Engineer: The target is cell division protein ZapC from Psychrosphaera.

Target sequence: MQNSVTLIAKNFSIIRWLALQNNLVNWYWQVDVNSDEFILNLSNDIQFPTLFSRQQLLTTSQKHIPFTTEDAVVYSRFRELLALTKLNPQAQFSIAVNATAVHNYLGAYATKSWLFETIGNPGFYFESGDIVETESKSIGYYLVIDTDELTSTIMLLSEQQQIDTNRVFNQGQVIRVHNDRLEKKSNIESLAL

Starting minibinder: SRAMIIYYQDQLPYLFGKIAETEDKVLRARGNGLINEEAEKKLAELVEEYQEVAREYEEYLAS

In silico complex, binder last:
């Protein structure tokens, strides 16, 4: 008879071990009650305000939210993808932080597909992390943060995109659009960003 | 400096996320009675890299 060490010897987890052994990085999210900003707090009292406010959060009764393992997984996926672009390191950090905030904490966006031209290739399938193009008065390149069969939430990677006569989107702008406005890009390193 | 602190702090959460994702693959395989050799090797390399970066950051803070 094999011993019944089907025991719950606690399953060892390297992630749990690292979290317990080395607290050099104590990131957390915070809602600043005075400014209504959604802020990523880095260790050593460095604050990085996101582009978003409390009103945009999906739900929160908490002013202090730990930077979770799920946040780290999402963050690392975006950083890895952004490293393939010509964006400078500071932009890559900023976009990855903001994209993580959108992915994990922000509520649903209403679609605003009328801002962009319809692409002639319907039926495209997209995934989080894809880089896509939209067309309005000018071309913009976007990161797909979240997607379903019909629509995607995208974040502008281009420094600017002229939308119409009076409207310009700046890097980090988030919008949700129908997938038929999007064209997937495959030559990420060559994009003019 | 602020830039140097952000540099180190960016690396640690990045590696932590990679470790978590890779460990999930390792544990899923082991739970099915299998060994994912590629993931096992990658996990060991990531943990070593995390510990090296953590040491470098600690030394930076102490200077």
């Amino acid at each position: 008879m094999q011993n019944s060490v089907t025991l719950i010897a606690k399953n060892f987890s390297i992630i749990r071990w690292l979290a317990l052994q080395n607290n050099l990085v104590n990131w957390y999210w915070q809602v600043d009650v005075n400014s209504d900003e959604f802020i990523l707090n880095l260790s050593n009292d460095i604050q990085f305000p996101t582009l978003f406010s409390r009103q945009q959060l999906l739900t929160t009764s908490q002013k202090h939210i730990p930077f979770t393992t799920e946040d780290a997984v999402v963050y690392s996926r975006f950083r890895e993808l952004l490293a393939l672009t010509k964006l400078n390191p500071q932009a890559q950090f900023s976009i990855a932080v903001n994209a993580t905030a959108v992915h994990n904490y922000l509520g649903a966006y209403a679609t605003k597909s009328w801002l962009f031209e319809t692409i002639g290739n319907p039926g495209f399938y997209f995934e989080s992390g894809d880089i896509v193009e939209t067309e309005s008065k000018s071309i913009g390149y976007y990161l797909v943060i979240d997607t379903d069969e019909l629509t995607s939430t995208i974040m502008l990677l281009s420094e600017q995109q002229q939308i119409d006569t009076n409207r310009v989107f700046n890097q980090g702008q988030v919008i949700r659009v129908h997938n038929d406005r999007l064209e997937k890009k495959s030559n990420i390193e060559s994009l003019a960003l | 400096s602020r830039a140097m602190i952000i540099y180190y702090q960016d690396q640690l959460p990045y590696l932590f996320g990679k470790i978590a994702e890779t460990e999930d693959k390792v544990l899923r395989a082991r739970g099915n009675g299998l060994i994912n050799e590629e993931a096992e090797k990658k996990l060991a390399e990531l943990v070593e890299e995390y510990q090296e970066v953590a040491r470098e950051y600690e030394e930076y803070l102490a200077s």

Analyst: All structures and binding effects here come from computation rather than measurement.

Engineer: What does R2L do in the binder's first helix?

Analyst: Arg2 rests against the target's Ile46 and hydrogen-bonds to the backbone of its Gln47. The substitution is predicted to be tolerated, with no gain, so the parent stays. Leu2 has no lasting contact, which suggests the arginine's interactions contribute little.

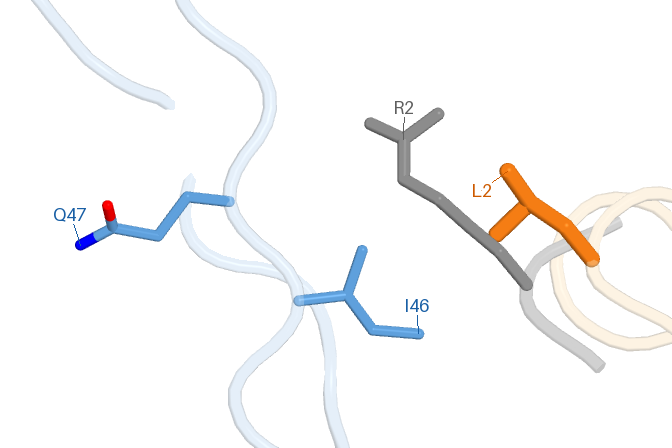
R2L beside the target's Ile46 and Gln47, with the old side chain gray, the new one orange and target residues blue. Here and below, any dashes link polar atoms that lie close in one sampled model; the text follows the consensus of the predictions, so the two can differ.

Engineer: And I5A, a turn along?

Analyst: Ile5 also leans on the target's Ile46. This design ranks lower and is dropped. Ala5 loses that contact, probably because a methyl group is too short to cover the hydrophobic side chain opposite.

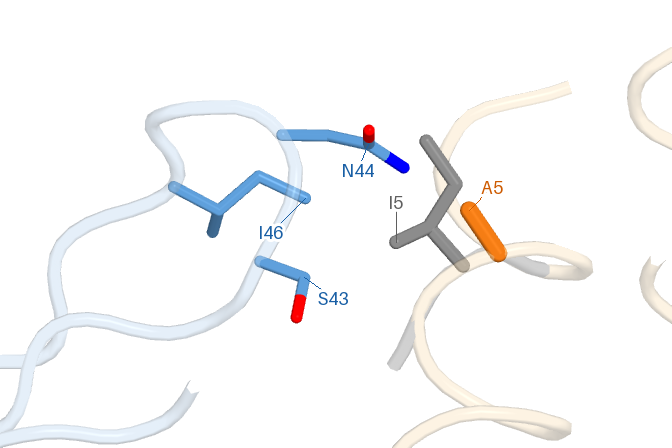
I5A near the target's Ser43, Asn44 and Ile46.

Engineer: What about Q9F?

Analyst: Gln9 lies against the target's Trp27, Leu42 and Ser43, hydrogen-bonding to Trp27 and the Ser43 backbone. By the model, the design is less likely to bind, and the parent stands. Phe9 reaches a hydrophobic cluster that includes the target's Trp27, Leu40, Phe67 and Phe93, but the hydrogen bonds vanish and the binder shifts. The added packing apparently cannot make up for that.

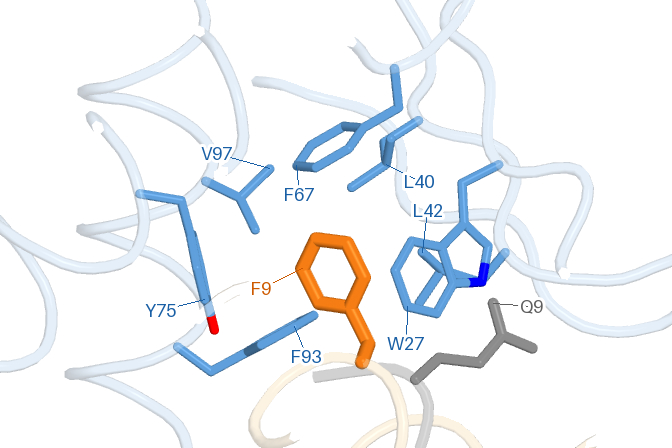
Q9F among the target's Trp27, Leu40, Leu42, Phe67, Tyr75 and Phe93.

Engineer: How does A20M/E58I fare, with a substitution in each helix?

Analyst: Ala20 sits against the target's Ile15, while Glu58 grazes its Leu24. The pair ranks far lower and is discarded. The binder can no longer be placed reliably. Crowding at position 20 is plausible, but this design cannot separate the two substitutions.

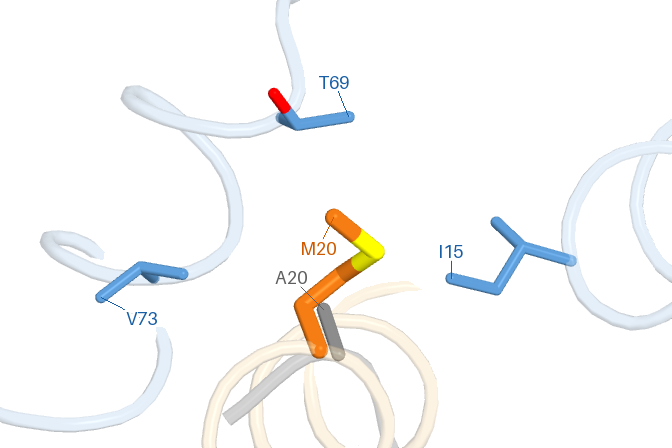
A20M with the target's Ile15, Thr69 and Val73.

Engineer: What happens with I6V in the first helix?

Analyst: Ile6 contacts the target's Phe93. The ranking hardly moves, so the parent is retained. The shorter Val6 only brushes the target's Leu42 and Ile46, implying that reaching Phe93 from here is dispensable.

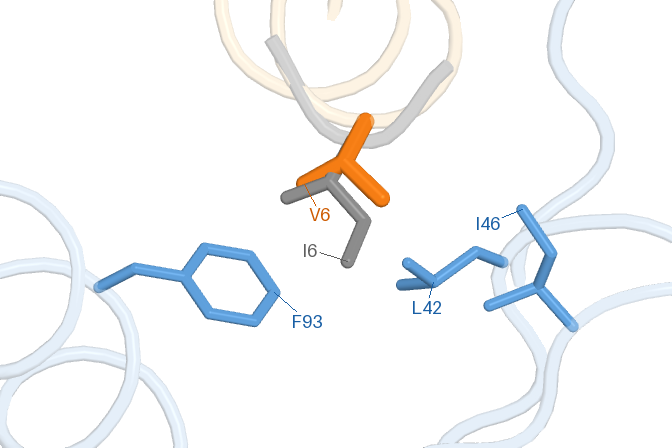
I6V near the target's Leu42, Ile46 and Phe93.

Engineer: And E58R in the second helix?

Analyst: Glu58 makes only glancing contact with the target's Leu24. The substitution is predicted to be advantageous, and this design becomes the parent. Arg58 settles against Leu24, probably using the long hydrocarbon stretch of its side chain while its charge stays in water.

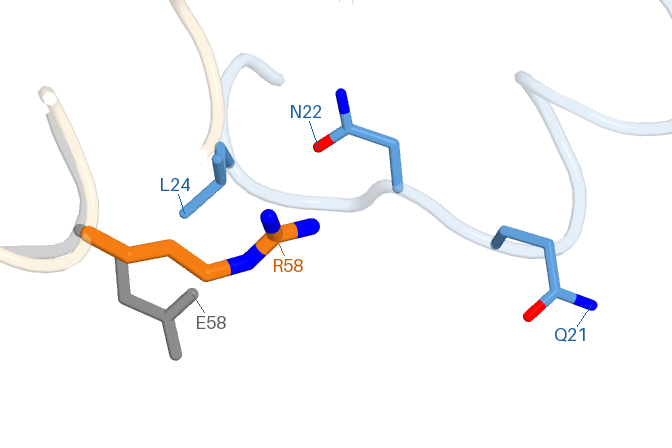
E58R beside the target's Gln21, Asn22 and Leu24.

Engineer: What does A54Q do, a turn earlier?

Analyst: Ala54 skims the target's Asn22 and Leu24. The design ranks below the parent and is set aside. Gln54 still only skims Leu24, and the binder's Ile6 leaves the target's Phe93. Losing that contact is harmless in I6V, so the contacts don't explain this result.

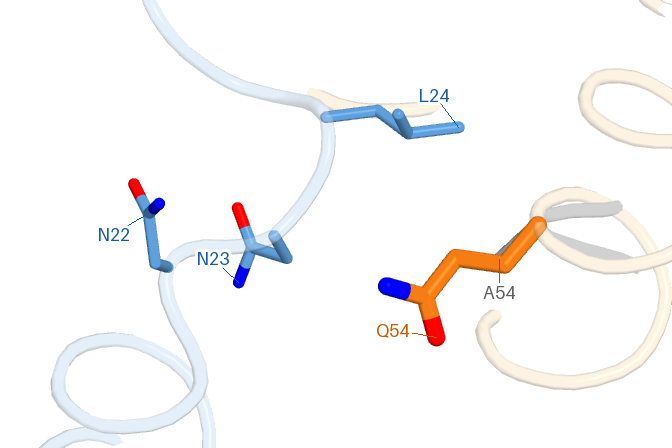
A54Q near the target's Asn22, Asn23 and Leu24.

Engineer: How about I6L/V47D?

Analyst: In this parent, Ile6 touches the target's Ile46 and Phe93, and Val47 in the second helix touches its Ile14. The pair is predicted to be neutral and isn't carried forward. Leu6 just grazes the target's Leu42, and Asp47 has no stable partner. Several other hydrophobic contacts lapse, including that of the binder's Ile5, so the interface seems to have some slack.

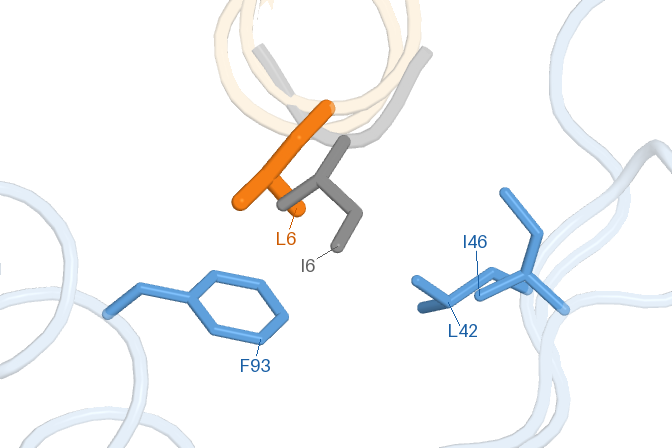
I6L with the target's Leu42, Ile46 and Phe93.

Engineer: What is the prediction for Y14K?

Analyst: Tyr14, midway along the first helix, lies across the target's Ser76, Arg79 and Glu80. Replacing it is predicted to be severely damaging, so the tyrosine stays. No dependable bound arrangement emerges. Lysine might pair with Glu80, but it lacks the ring's broad surface and may be repelled by Arg79.

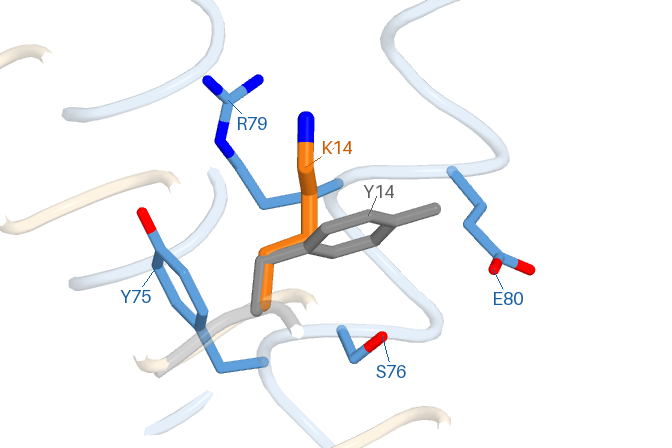
Y14K against the target's Ser76, Arg79 and Glu80.

Engineer: And E23D, further down that helix?

Analyst: Glu23 nestles against the target's Ser13 and Ile14, hydrogen-bonding to Ser13 and the backbone of Ile14 and Ile15. This design ranks lower and isn't kept. Asp23 touches both isoleucines but forms none of those bonds. The charge is unchanged, so the likely problem is reach.

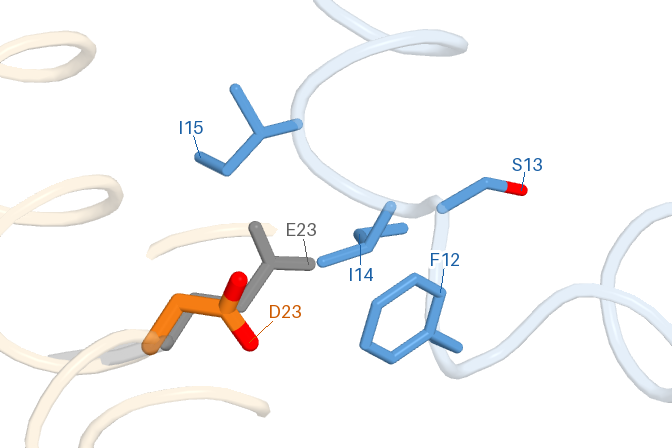
E23D beside the target's Ser13, Ile14 and Ile15.

Engineer: What about E23K at the same position?

Analyst: It replaces the same glutamate, with its bonds to the target's Ser13 and the adjoining backbone. By the model, the design is far less likely to bind, and Glu23 remains. The binder's placement becomes uncertain. Backbone NH groups need a hydrogen-bond acceptor, and lysine presumably puts a positive charge where one belongs.

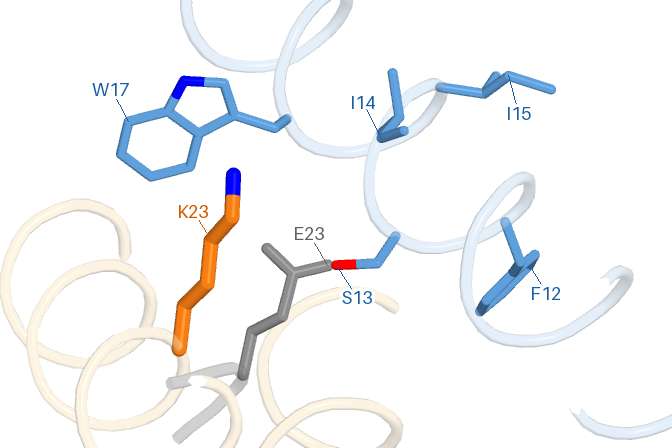
E23K near the target's Ser13, Ile14, Ile15 and Trp17.

Engineer: How does A20L do?

Analyst: Ala20 faces the target's Ile15 at close range. The design ranks far lower, leaving the parent in place. Leu20 meets the target's Thr69 and Val73 instead, and the binder's Phe16 also leaves Ile15. Together with the design containing A20M, this suggests that bulk here disturbs how the helix seats, even when it adds contacts.

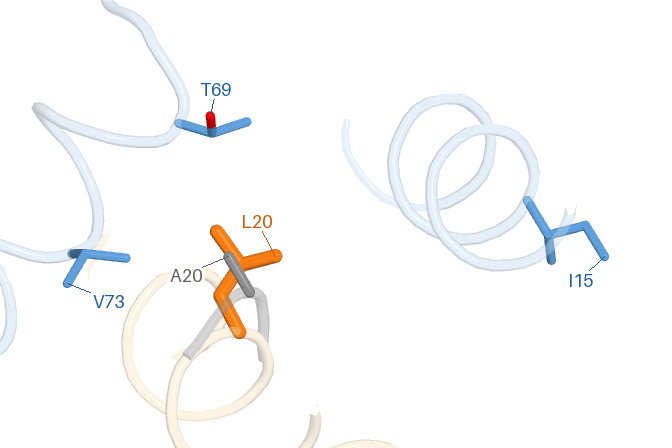
A20L among the target's Ile15, Thr69 and Val73.

Engineer: What comes of Q9N/L27E, both in the first helix?

Analyst: Gln9 here touches the target's Val25, Trp27 and Ser43, bonding to Trp27 and the Ser43 backbone. The binder's Leu27 has no consistent contact. The design ranks higher and becomes the parent, keeping E58R. Asn9 preserves the Trp27 bond and fits against the target's Trp27, Leu42 and Phe93, while Glu27 brushes its Phe12. A snugger polar residue at position 9 or a more water-friendly one at 27 could be responsible, but neither is isolated.

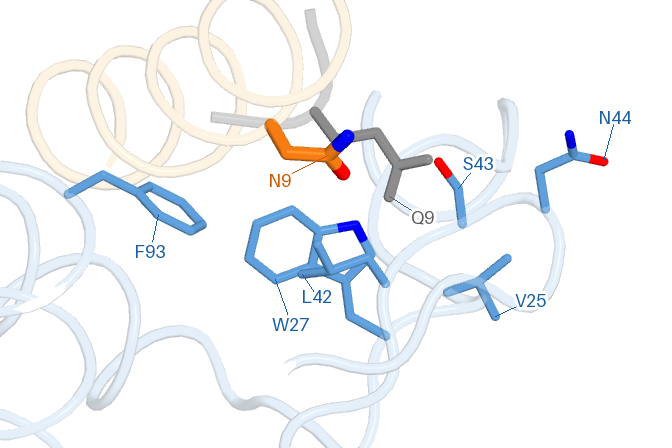
Q9N with the target's Val25, Trp27, Leu42, Ser43 and Phe93.

Engineer: And P13M?

Analyst: Pro13, within the first helix, contacts the target's Leu24, Trp27, Phe67 and Tyr75. The substitution is predicted to be strongly advantageous and joins the parent. Met13 lies among the target's Trp27, Leu40, Phe67, Tyr75 and Phe93. Its flexible, nonpolar chain probably fills this aromatic pocket better, and removing proline may also steady the helix. Q9F reaches the same cluster, but here the hydrogen bond from binder position 9 to Trp27 survives.

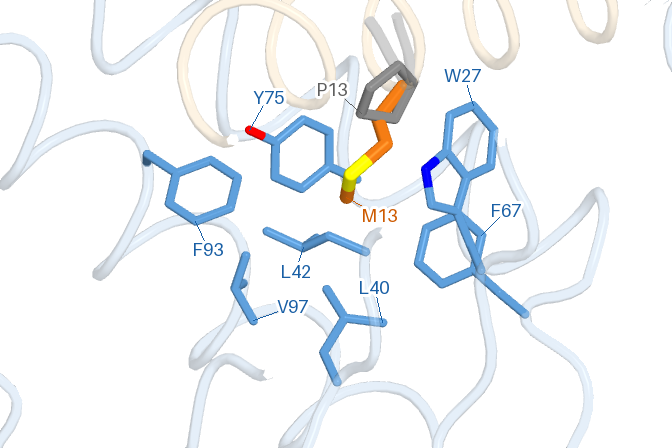
P13M among the target's Trp27, Leu40, Phe67, Tyr75 and Phe93.

Engineer: What does N9D/V47T change?

Analyst: Asn9 bonds to the target's Trp27 and touches its Leu42, while Val47 now scarcely reaches its Ile14. The design ranks level with the parent, which stays. Asp9 hydrogen-bonds to the target's Trp27 and Ser43, and Thr47 remains marginal. The added bonds may be offset by lost packing, such as that between the binder's Met13 and the target's Leu40.

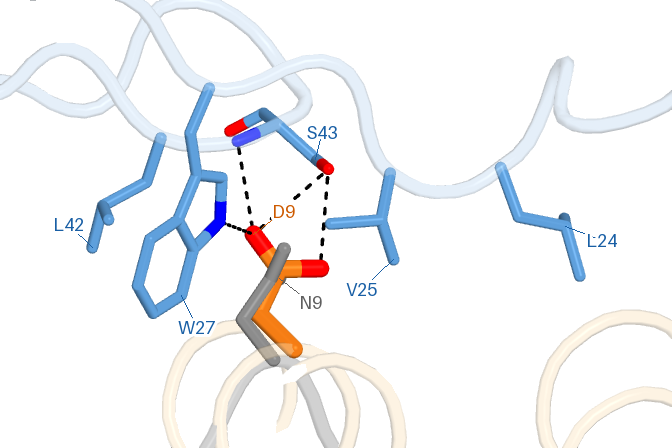
N9D beside the target's Val25, Trp27, Leu42 and Ser43.

Engineer: How about L61M, near the binder's C-terminus?

Analyst: Leu61 lightly touches the target's Leu24. By the model, binding is about equally likely, so the substitution isn't adopted. Met61 makes fuller contact with Leu24, but extra coverage at this edge seems to add little.

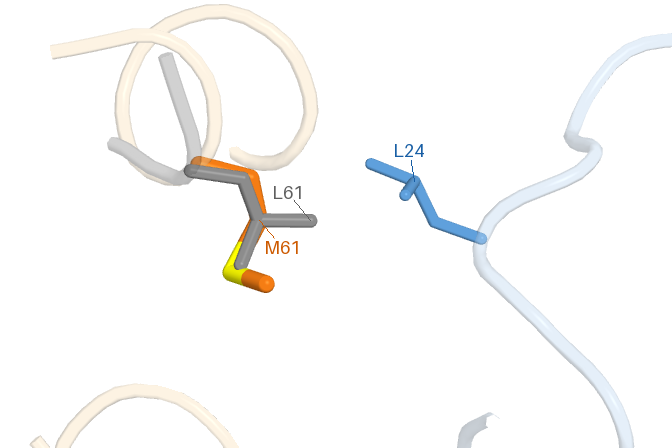
L61M next to the target's Leu24.

Engineer: And Y50K in the second helix?

Analyst: Tyr50 rests on the target's Leu18 and hydrogen-bonds to its Asn22. Lysine is predicted to be tolerated, without displacing the parent. Lys50 lies against the target's Trp17 instead, which may compensate, since lysine often sits comfortably along an aromatic ring.

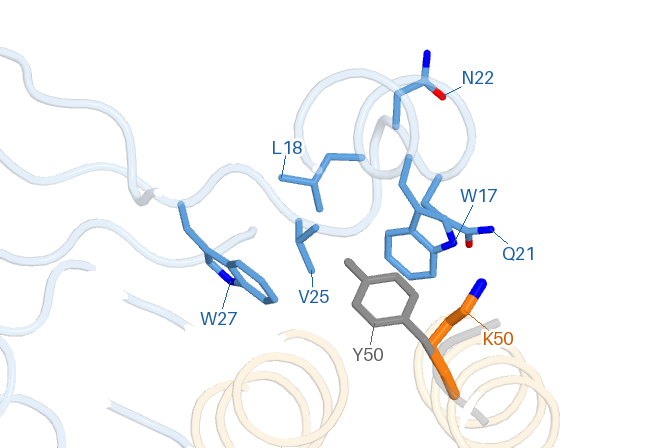
Y50K near the target's Trp17, Leu18 and Asn22.

Engineer: What happens with F16N in the first helix?

Analyst: Phe16 contacts the target's Ile15 and Trp27. The design ranks about the same, and the parent is unchanged. Asn16 keeps both partners and adds the target's Ala72, so an aromatic ring appears unnecessary here.

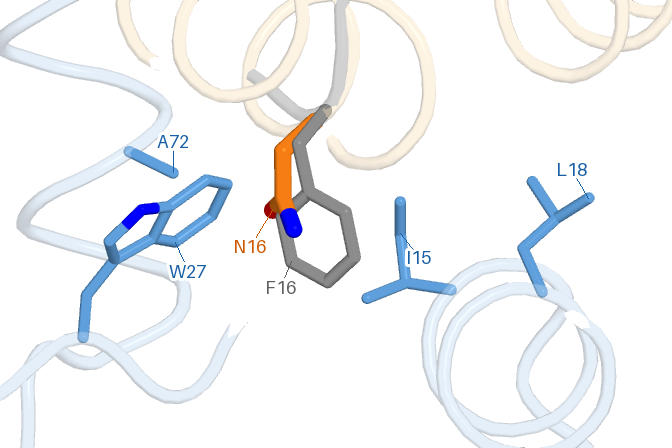
F16N among the target's Ile15, Leu18, Trp27 and Ala72.

Engineer: Which design comes out best overall?

Analyst: The one carrying Q9N/P13M/L27E/E58R. It ranks far above the start, and its interface is predicted with confidence.

Its sequence: SRAMIIYYNDQLMYLFGKIAETEDKVERARGNGLINEEAEKKLAELVEEYQEVAREYREYLAS

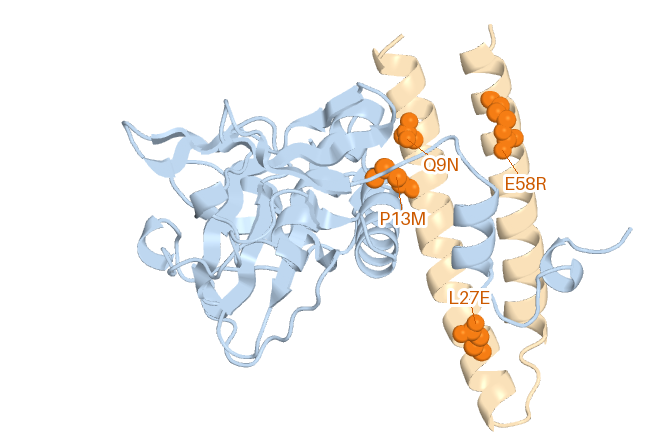
The whole complex, with the target pale blue, the binder pale orange and the Q9N/P13M/L27E/E58R side chains as orange spheres.

Engineer: So what does this target want from a binder?

Analyst: The predictions favor an interface carried mainly by the first helix. Methionine at binder position 13 gives the largest gain, occupying the target's pocket of Trp27, Leu40, Phe67, Tyr75 and Phe93. Beside it, position 9 favors a polar side chain that hydrogen-bonds to Trp27. Position 14 favors tyrosine lying across the target's Ser76, Arg79 and Glu80, position 20 a small residue against its Ile15, and position 23 a glutamate long enough to reach the backbone at its Ile14.

Isoleucine is preferred over alanine at binder position 5, and arginine at 58 adds contact with the target's Leu24. The binder's Asp10, Lys18 and Glu21 form modelled salt bridges with the target's Arg79, Glu80 and Arg77, respectively, though no substitution tests them. Binder positions 2, 6, 16, 47, 50 and 61 accept the replacements tried.

The predictions argue against bulk at binder position 20, lysine at 14, a shorter or positive side chain at 23, phenylalanine at 9 and glutamine at 54.